Client: What is the target, and where does the binder sit?

Consultant: It is a KTSC domain-containing protein from a Saprospiraceae bacterium, possibly just one domain of it. The site is a helical face with neighbouring strands and loops.

Client: The target sequence is: MRHIGNIPHKNLVINVFKNDNKYILKVEIGPFEQVYKFLESDKIKGFQDIENLVNLEFTDSAFAIFDKMNAEYKKLII

Our starting nanobody, numbered sequentially rather than by an antibody scheme, is: QVQLVESGGGLVQAGGSLRLSCAASGITYDNYEMAWYRQDPGKQRALVARIGISGIIEYDDSVKGRFTISRDNAKNTVHLQMNSLKPEDTAVYYCNADDLLTREDYWGQGTQVTVSS

Predicted complex (target, then binder):
Amino acid sequence: MRHIGNIPHKNLVINVFKNDNKYILKVEIGPFEQVYKFLESDKIKGFQDIENLVNLEFTDSAFAIFDKMNAEYKKLII
Amino acid sequence: QVQLVESGGGLVQAGGSLRLSCAASGITYDNYEMAWYRQDPGKQRALVARIGISGIIEYDDSVKGRFTISRDNAKNTVHLQMNSLKPEDTAVYYCNADDLLTREDYWGQGTQVTVSS
Repeated sequence: MRHIGNIPHKNLVINVFKNDNKYILKVEIGPFEQVYKFLESDKIKGFQDIENLVNLEFTDSAFAIFDKMNAEYKKLII
Repeated sequence: QVQLVESGGGLVQAGGSLRLSCAASGITYDNYEMAWYRQDPGKQRALVARIGISGIIEYDDSVKGRFTISRDNAKNTVHLQMNSLKPEDTAVYYCNADDLLTREDYWGQGTQVTVSS
């Protein structure tokens, strides 16, 4: 797995990797991580195509998922 | 330093309403979860309501339909509207802030809510 870029964000750590014919988008905050894997295609050919997917709507949705992860995380610990 | 200050507690008759407020100061980031917990004597604090960074809300089953949590990001405050209060709602209520980035967890001093029959 090869690191191909970082997408700057105020509160999230967002990195893109390539592994064979897949682009891997990792989105992180604290102990939580979301991973999205995209097959190479006419629409997904490089870092810029992944960066274009990471818009405000996407990051808002990522936060909603992290809120739910945090709720479950708190149930697992005291 | 982060500080949380609760207000709005007091004595109220059953069936009445109270509005709790929590003002947060010293926070330089808007990305934290706010919650209200309650504590009965000799028991651990229990979740009453939470509102996440995204605005997702969760209530304890015992308060659904009666309590409403809301957040004012501009004032960095959180509120708990408590309607149709019952004697079993009597407890100390704590405001909580959870910074998902740092995992730092902040608590207010608590405010007493007492519901008389």

Consultant: All structures and outcomes here are computed, by comparing predicted interfaces, and none is measured.

Client: The first step is N31V+L101R. The binder's Asn31, in CDR1, rests against the target's Asn11, and Leu101, in CDR3, grazes Ile29 and Gly30.

Consultant: Predicted binding is stronger, so this becomes the running best. Val31 still meets the target's Asn11, while Arg101 settles against Ile29. Closer packing may help, but neither edit can be credited alone.

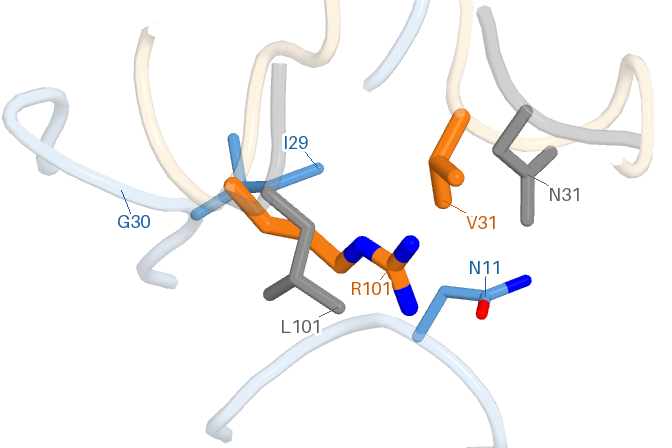
N31V+L101R beside the target's Asn11, Ile29 and Gly30, with old side chains gray, new ones orange and target residues blue. These views use one predicted model apiece and draw its polar contacts as dashes; some don't hold up in repeat predictions, and the text doesn't count them.

Client: What about G52H+R103L? Gly52, in CDR2, skims the target's Asp67. Arg103, in CDR3, lies against its Pro31 and Tyr73 and hydrogen-bonds to Asn70.

Consultant: It ranks far lower, with no reliable binding pose. Histidine may crowd Asp67, and leucine cannot make arginine's hydrogen bond, but their effects are not separated here.

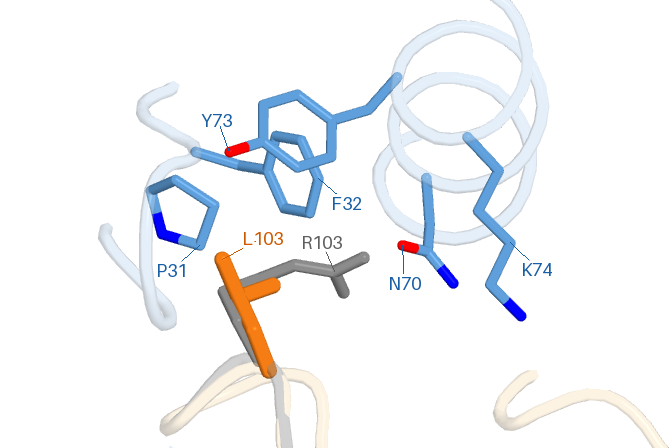
R103L near the target's Pro31, Asn70 and Tyr73.

Client: And D98H+R101L? Asp98, in CDR3, hydrogen-bonds to the target's Asn70 and forms a salt bridge with Lys74; Arg101 contacts Ile29.

Consultant: Predicted affinity is about unchanged, and the running best stays. His98 only leans on the target's Lys74, and Leu101 brushes Gly30 and Pro31. The binder's Arg103 gains contact with Phe32 as its Leu100 leaves Ile29. The salt bridge seems replaceable.

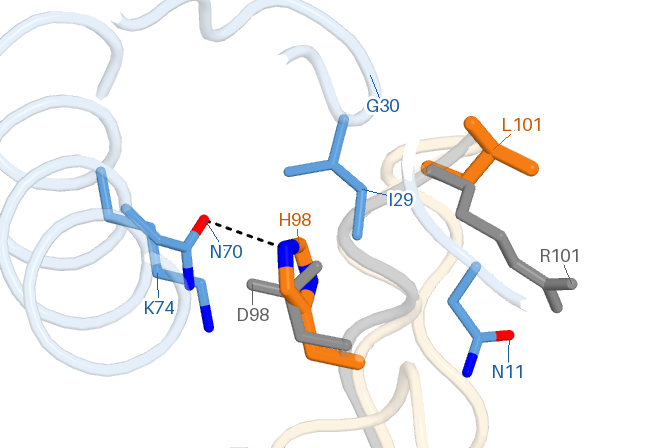
D98H+R101L with the target's Ile29, Asn70 and Lys74.

Client: G52S+R103F changes the glycine beside the target's Asp67 and the arginine on its Pro31, Asn70 and Tyr73.

Consultant: Predicted binding is much weaker, and no dependable pose emerges. Even serine may be too large there, or the rigid phenyl ring may fit badly.

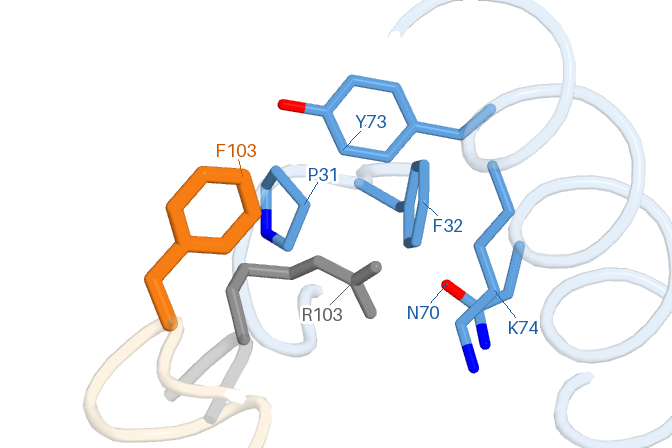
R103F near the target's Pro31, Asn70 and Tyr73.

Client: Next is L100N+R103S. Leu100, in CDR3, nestles against the target's Ile29, Phe66 and Asn70, near Arg103's patch around Pro31.

Consultant: The pair is predicted to impair binding severely, leaving the pose uncertain. Short polar side chains probably cover this largely hydrophobic surface poorly.

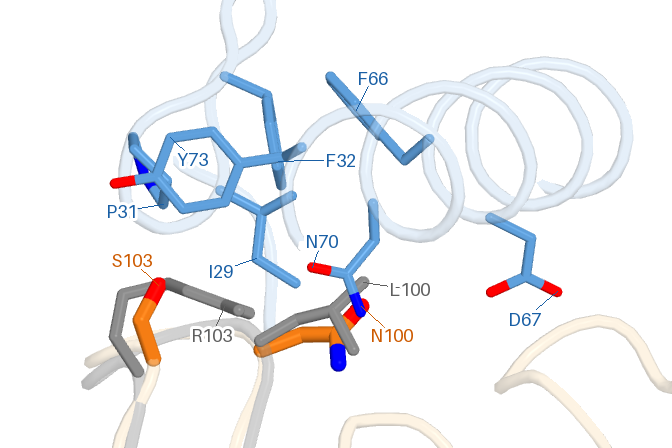
L100N+R103S with the target's Ile29, Pro31, Phe66 and Tyr73.

Client: How does I53T+R103E fare? Ile53, in CDR2, sits on the target's Phe63, its backbone hydrogen-bonded to Asp67. Arg103 still has its original partners.

Consultant: Predicted affinity decreases sharply. Thr53 hardly reaches the target's Phe63 or Asp67, and Glu103 keeps only Pro31. The binder's Glu33 gives up its salt bridge with Lys74 and moves against the like-charged Asp67, while the binder's Asp105 pairs with Lys74 instead. Lost hydrophobic cover and repulsion could both contribute.

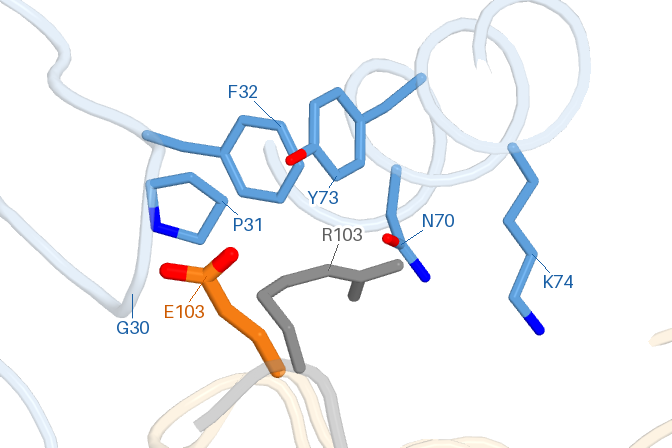
R103E near the target's Pro31, Tyr73 and Lys74.

Client: L100Y+R103V replaces the leucine on the target's Ile29, Phe66 and Asn70, and the arginine reaching Tyr73.

Consultant: It ranks lower. Tyr100 keeps the target's Ile29 and Asn70 and hydrogen-bonds to Asp67, but misses Phe66. Val103 touches only Pro31. The binder's Asp98 packs less on Lys74, which gains a salt bridge with the binder's Asp105. The new polar contacts apparently do not repay the lost aromatic ones.

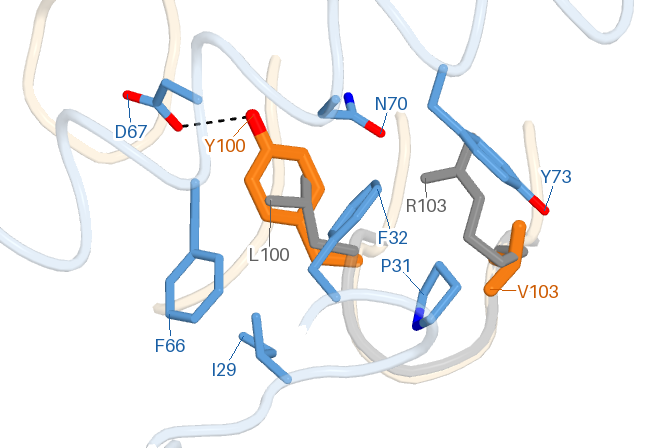
L100Y+R103V with the target's Pro31, Phe66, Asp67 and Tyr73.

Client: And S54F+R103V? Ser54, in CDR2, contacts the target's Phe63 and Ala64 and hydrogen-bonds to Asp67 through backbone and side chain. Arg103 spans Pro31, Asn70 and Tyr73.

Consultant: Predicted binding is far weaker, without a trustworthy pose. Phenylalanine removes the hydroxyl and adds bulk against the helix, a plausible cost, though valine may share the blame.

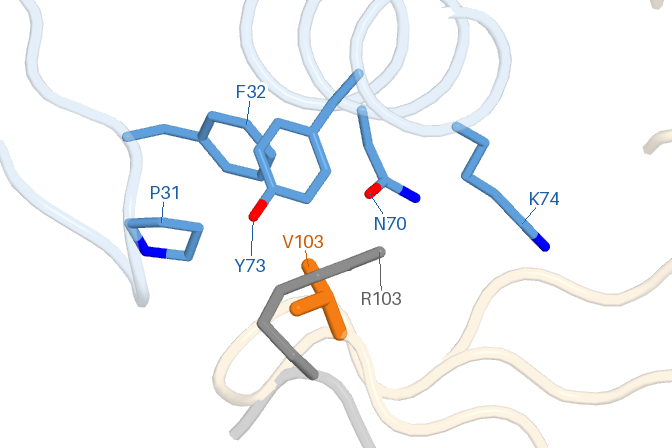
R103V near the target's Pro31, Asn70 and Tyr73.

Client: D98W alone replaces the aspartate bonded to the target's Asn70 and Lys74.

Consultant: Predicted affinity increases, giving a new running best. Trp98 retains a hydrogen bond to the target's Asn70 and lies against Lys74 and Ile77. The binder's Arg103 switches its hydrogen bond from Asn70 to Tyr73. A broad ring along lysine's hydrocarbon stem, with a donor that histidine did not use, seems worth more than the salt bridge.

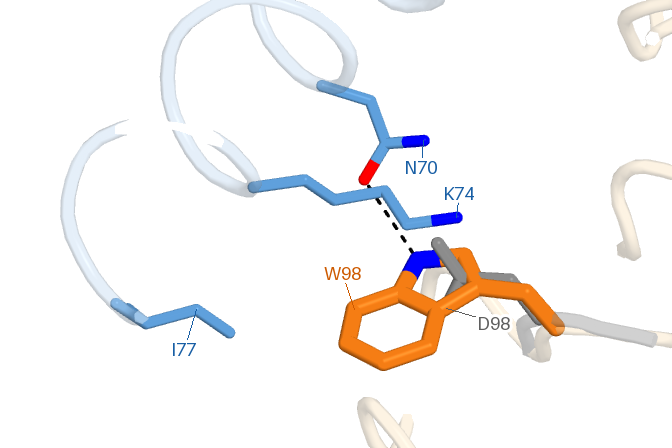
D98W beside the target's Asn70, Lys74 and Ile77.

Client: What of I56S+R103L? Ile56, in CDR2, touches the target's Ala64 and Lys68; Arg103 now contacts Pro31 and Tyr73.

Consultant: The ranking hardly moves, so neither is kept. Ser56 trades its packing for a hydrogen bond to the target's Asp67. Leu103 covers both Pro31 and Tyr73, while the binder's Trp98 loses Ile77. Packing may be enough at position 103.

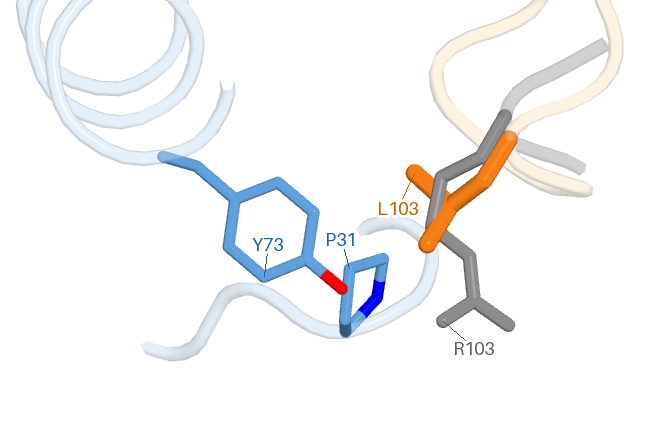
R103L beside the target's Pro31 and Tyr73.

Client: Now L100H+R101L. In the running best, Leu100 contacts the target's Asn70, and Arg101 just brushes Gly30 and Pro31.

Consultant: This ranks much lower and gives no convincing pose. Leu101 was tolerated earlier, so I suspect the polar ring of His100.

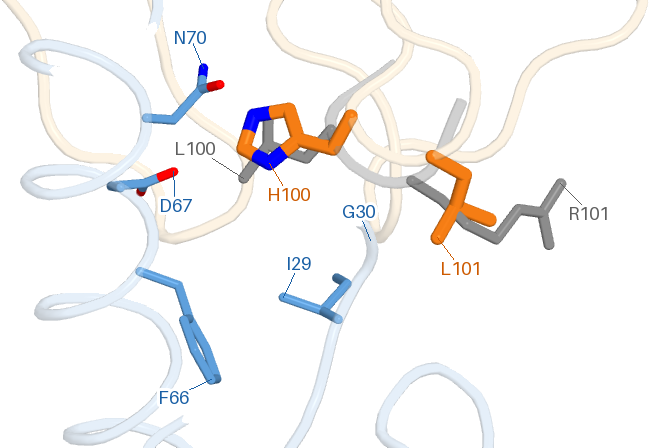
L100H+R101L with the target's Ile29, Phe66 and Asn70.

Client: And V31I+G52S? Val31 rests on the target's Asn11 and Ile29, and Gly52 skims Asp67.

Consultant: Predicted affinity decreases steeply. Ile31 keeps only the target's Asn11. Ser52 hydrogen-bonds to Asp67, yet the binder's Ser54 and Ile56 both leave Ala64. A side chain at 52 may push CDR2 off the helix, though the edits are not separated.

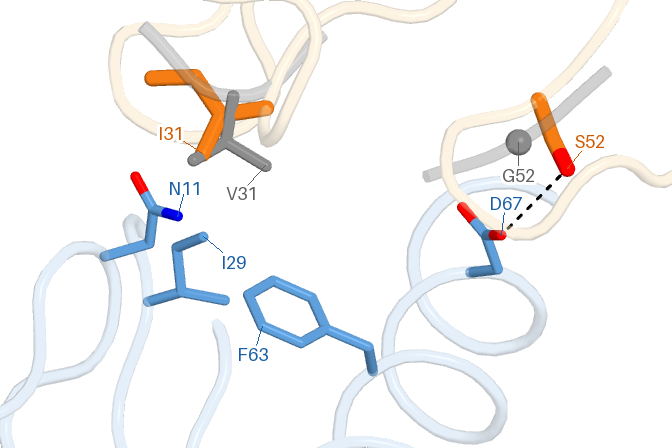
V31I+G52S with the target's Asn11, Ile29 and Asp67.

Client: What does R103L do by itself, replacing the arginine on the target's Pro31 and Tyr73?

Consultant: Predicted binding holds level, and the running best stands. Leucine contacts both without the hydrogen bond, and the binder's Trp98 again loses Ile77. That bond looks dispensable here, which points toward histidine in the earlier G52H+R103L, although that design lacked Trp98.

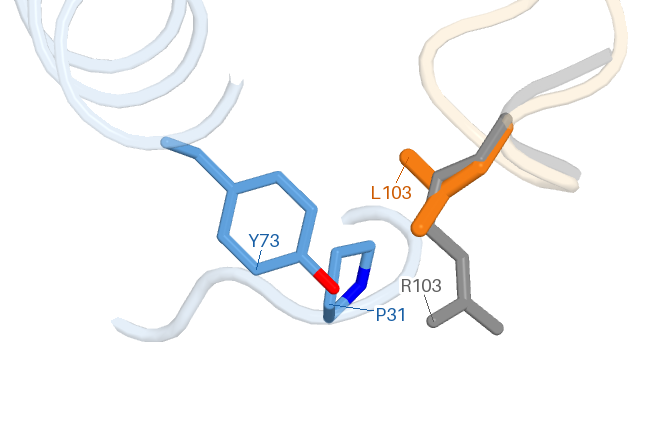
R103L against the target's Pro31 and Tyr73.

Client: Then R50L+G52P. Arg50, in CDR2, sits near the target's like-charged Lys74, and Gly52 beside Asp67.

Consultant: These are predicted to impair binding. Leu50 makes no lasting contact, and Pro52 presses on the target's Asp67. The binder's Ser54 loses Phe63, and its Ile56 loses Ala64 and Lys68. Any relief from repulsion seems outweighed by displacing CDR2.

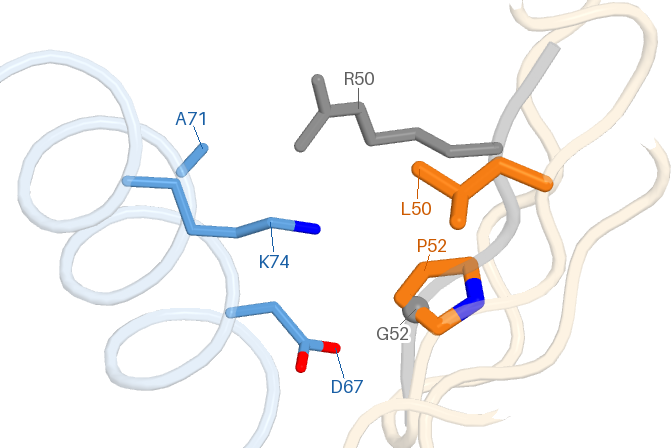
R50L+G52P near the target's Asp67, Ala71 and Lys74.

Client: How about Y32N+I57T? Neither Tyr32, in CDR1, nor Ile57, in CDR2, steadily touches the target.

Consultant: It ranks higher and becomes the running best. The new residues make no steady contact either, but the binder's Leu100 gains the target's Phe32 and Phe66. The effect may be indirect, through loop shape; the contacts do not show how.

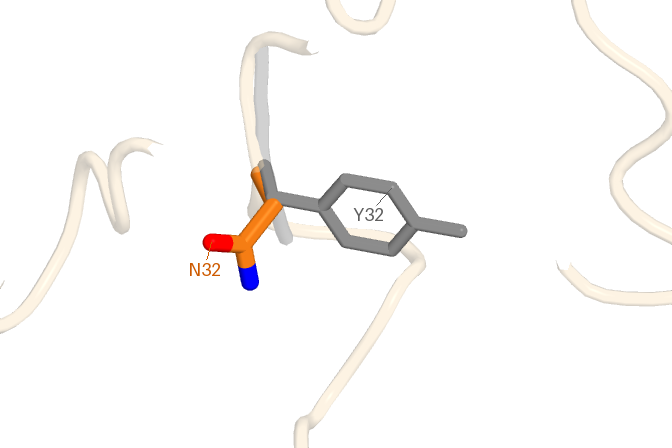
Y32N, with no target residue close enough to be drawn.

Client: And R103L+D105E? Arg103 lies on the target's Pro31 and Tyr73, hydrogen-bonding to the latter. Asp105, in CDR3, has no stable partner.

Consultant: The pair is predicted to improve binding and is carried forward. Leu103 covers the same target residues, and Glu105 stays unengaged. R103L alone was neutral on the previous running best, so Glu105 or the combination may matter, but contacts leave the gain unexplained.

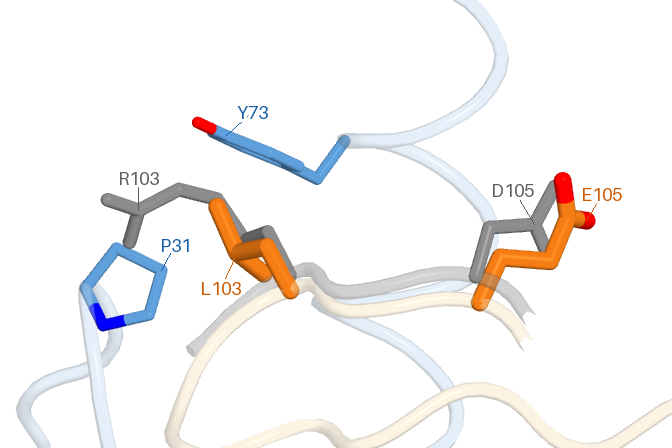
R103L+D105E with the target's Pro31 and Tyr73.

Client: What about G52K+L100I? Gly52 grazes the target's Asp67, and Leu100 fits against Phe32, Phe66 and Asn70.

Consultant: Predicted binding is much weaker. Ile100 keeps those partners and adds the target's Ile29, which the binder's Arg101 also gains and its Val31 loses. Lys52 meets Asp67 without a salt bridge, and the binder's Ile56 leaves Ala64 and Lys68. Crowding at 52 again seems likely, though isoleucine is not cleared.

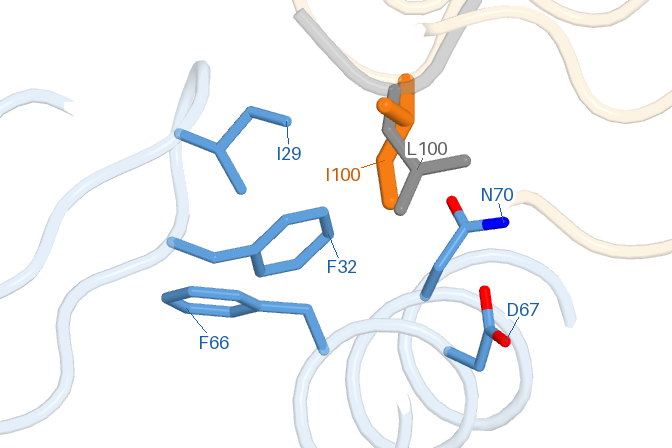
L100I among the target's Ile29, Phe32, Phe66 and Asn70.

Client: Which design is best overall?

Consultant: The one carrying N31V+Y32N+I57T+D98W+L101R+R103L+D105E. It ranks far higher than the start, with a confidently predicted interface.

Its sequence is: QVQLVESGGGLVQAGGSLRLSCAASGITYDVNEMAWYRQDPGKQRALVARIGISGITEYDDSVKGRFTISRDNAKNTVHLQMNSLKPEDTAVYYCNAWDLRTLEEYWGQGTQVTVSS

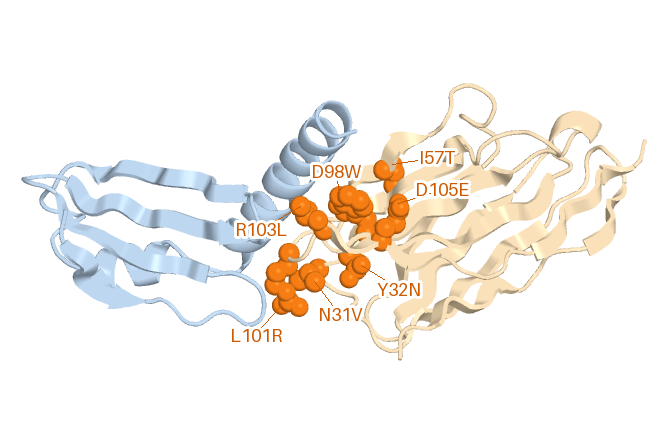
The final complex, target pale blue and binder pale orange, with side chains that differ from the start as orange spheres.

Client: So what does this target want from a binder?

Consultant: The predictions favor a CDR2 lying close to the helix: Gly52 beside the target's Asp67, hydrophobic Ile53 on Phe63, and small Ser54 hydrogen-bonding to Asp67. In CDR3 they favor tryptophan at 98 against the target's Asn70 and Lys74, leucine at 100 on Phe32 and Phe66, and leucine or arginine at 103, covering both Pro31 and Tyr73. In CDR1, Val31 covers the target's Asn11 and Ile29, while the binder's acidic Asp30 and Glu33 pair with Lys10 and Lys74.

They disfavor any side chain tried at 52, bulk at 54, polar groups at 53 or 100, and short or acidic residues at 103. Those warnings all come from paired edits, so each remains an inference.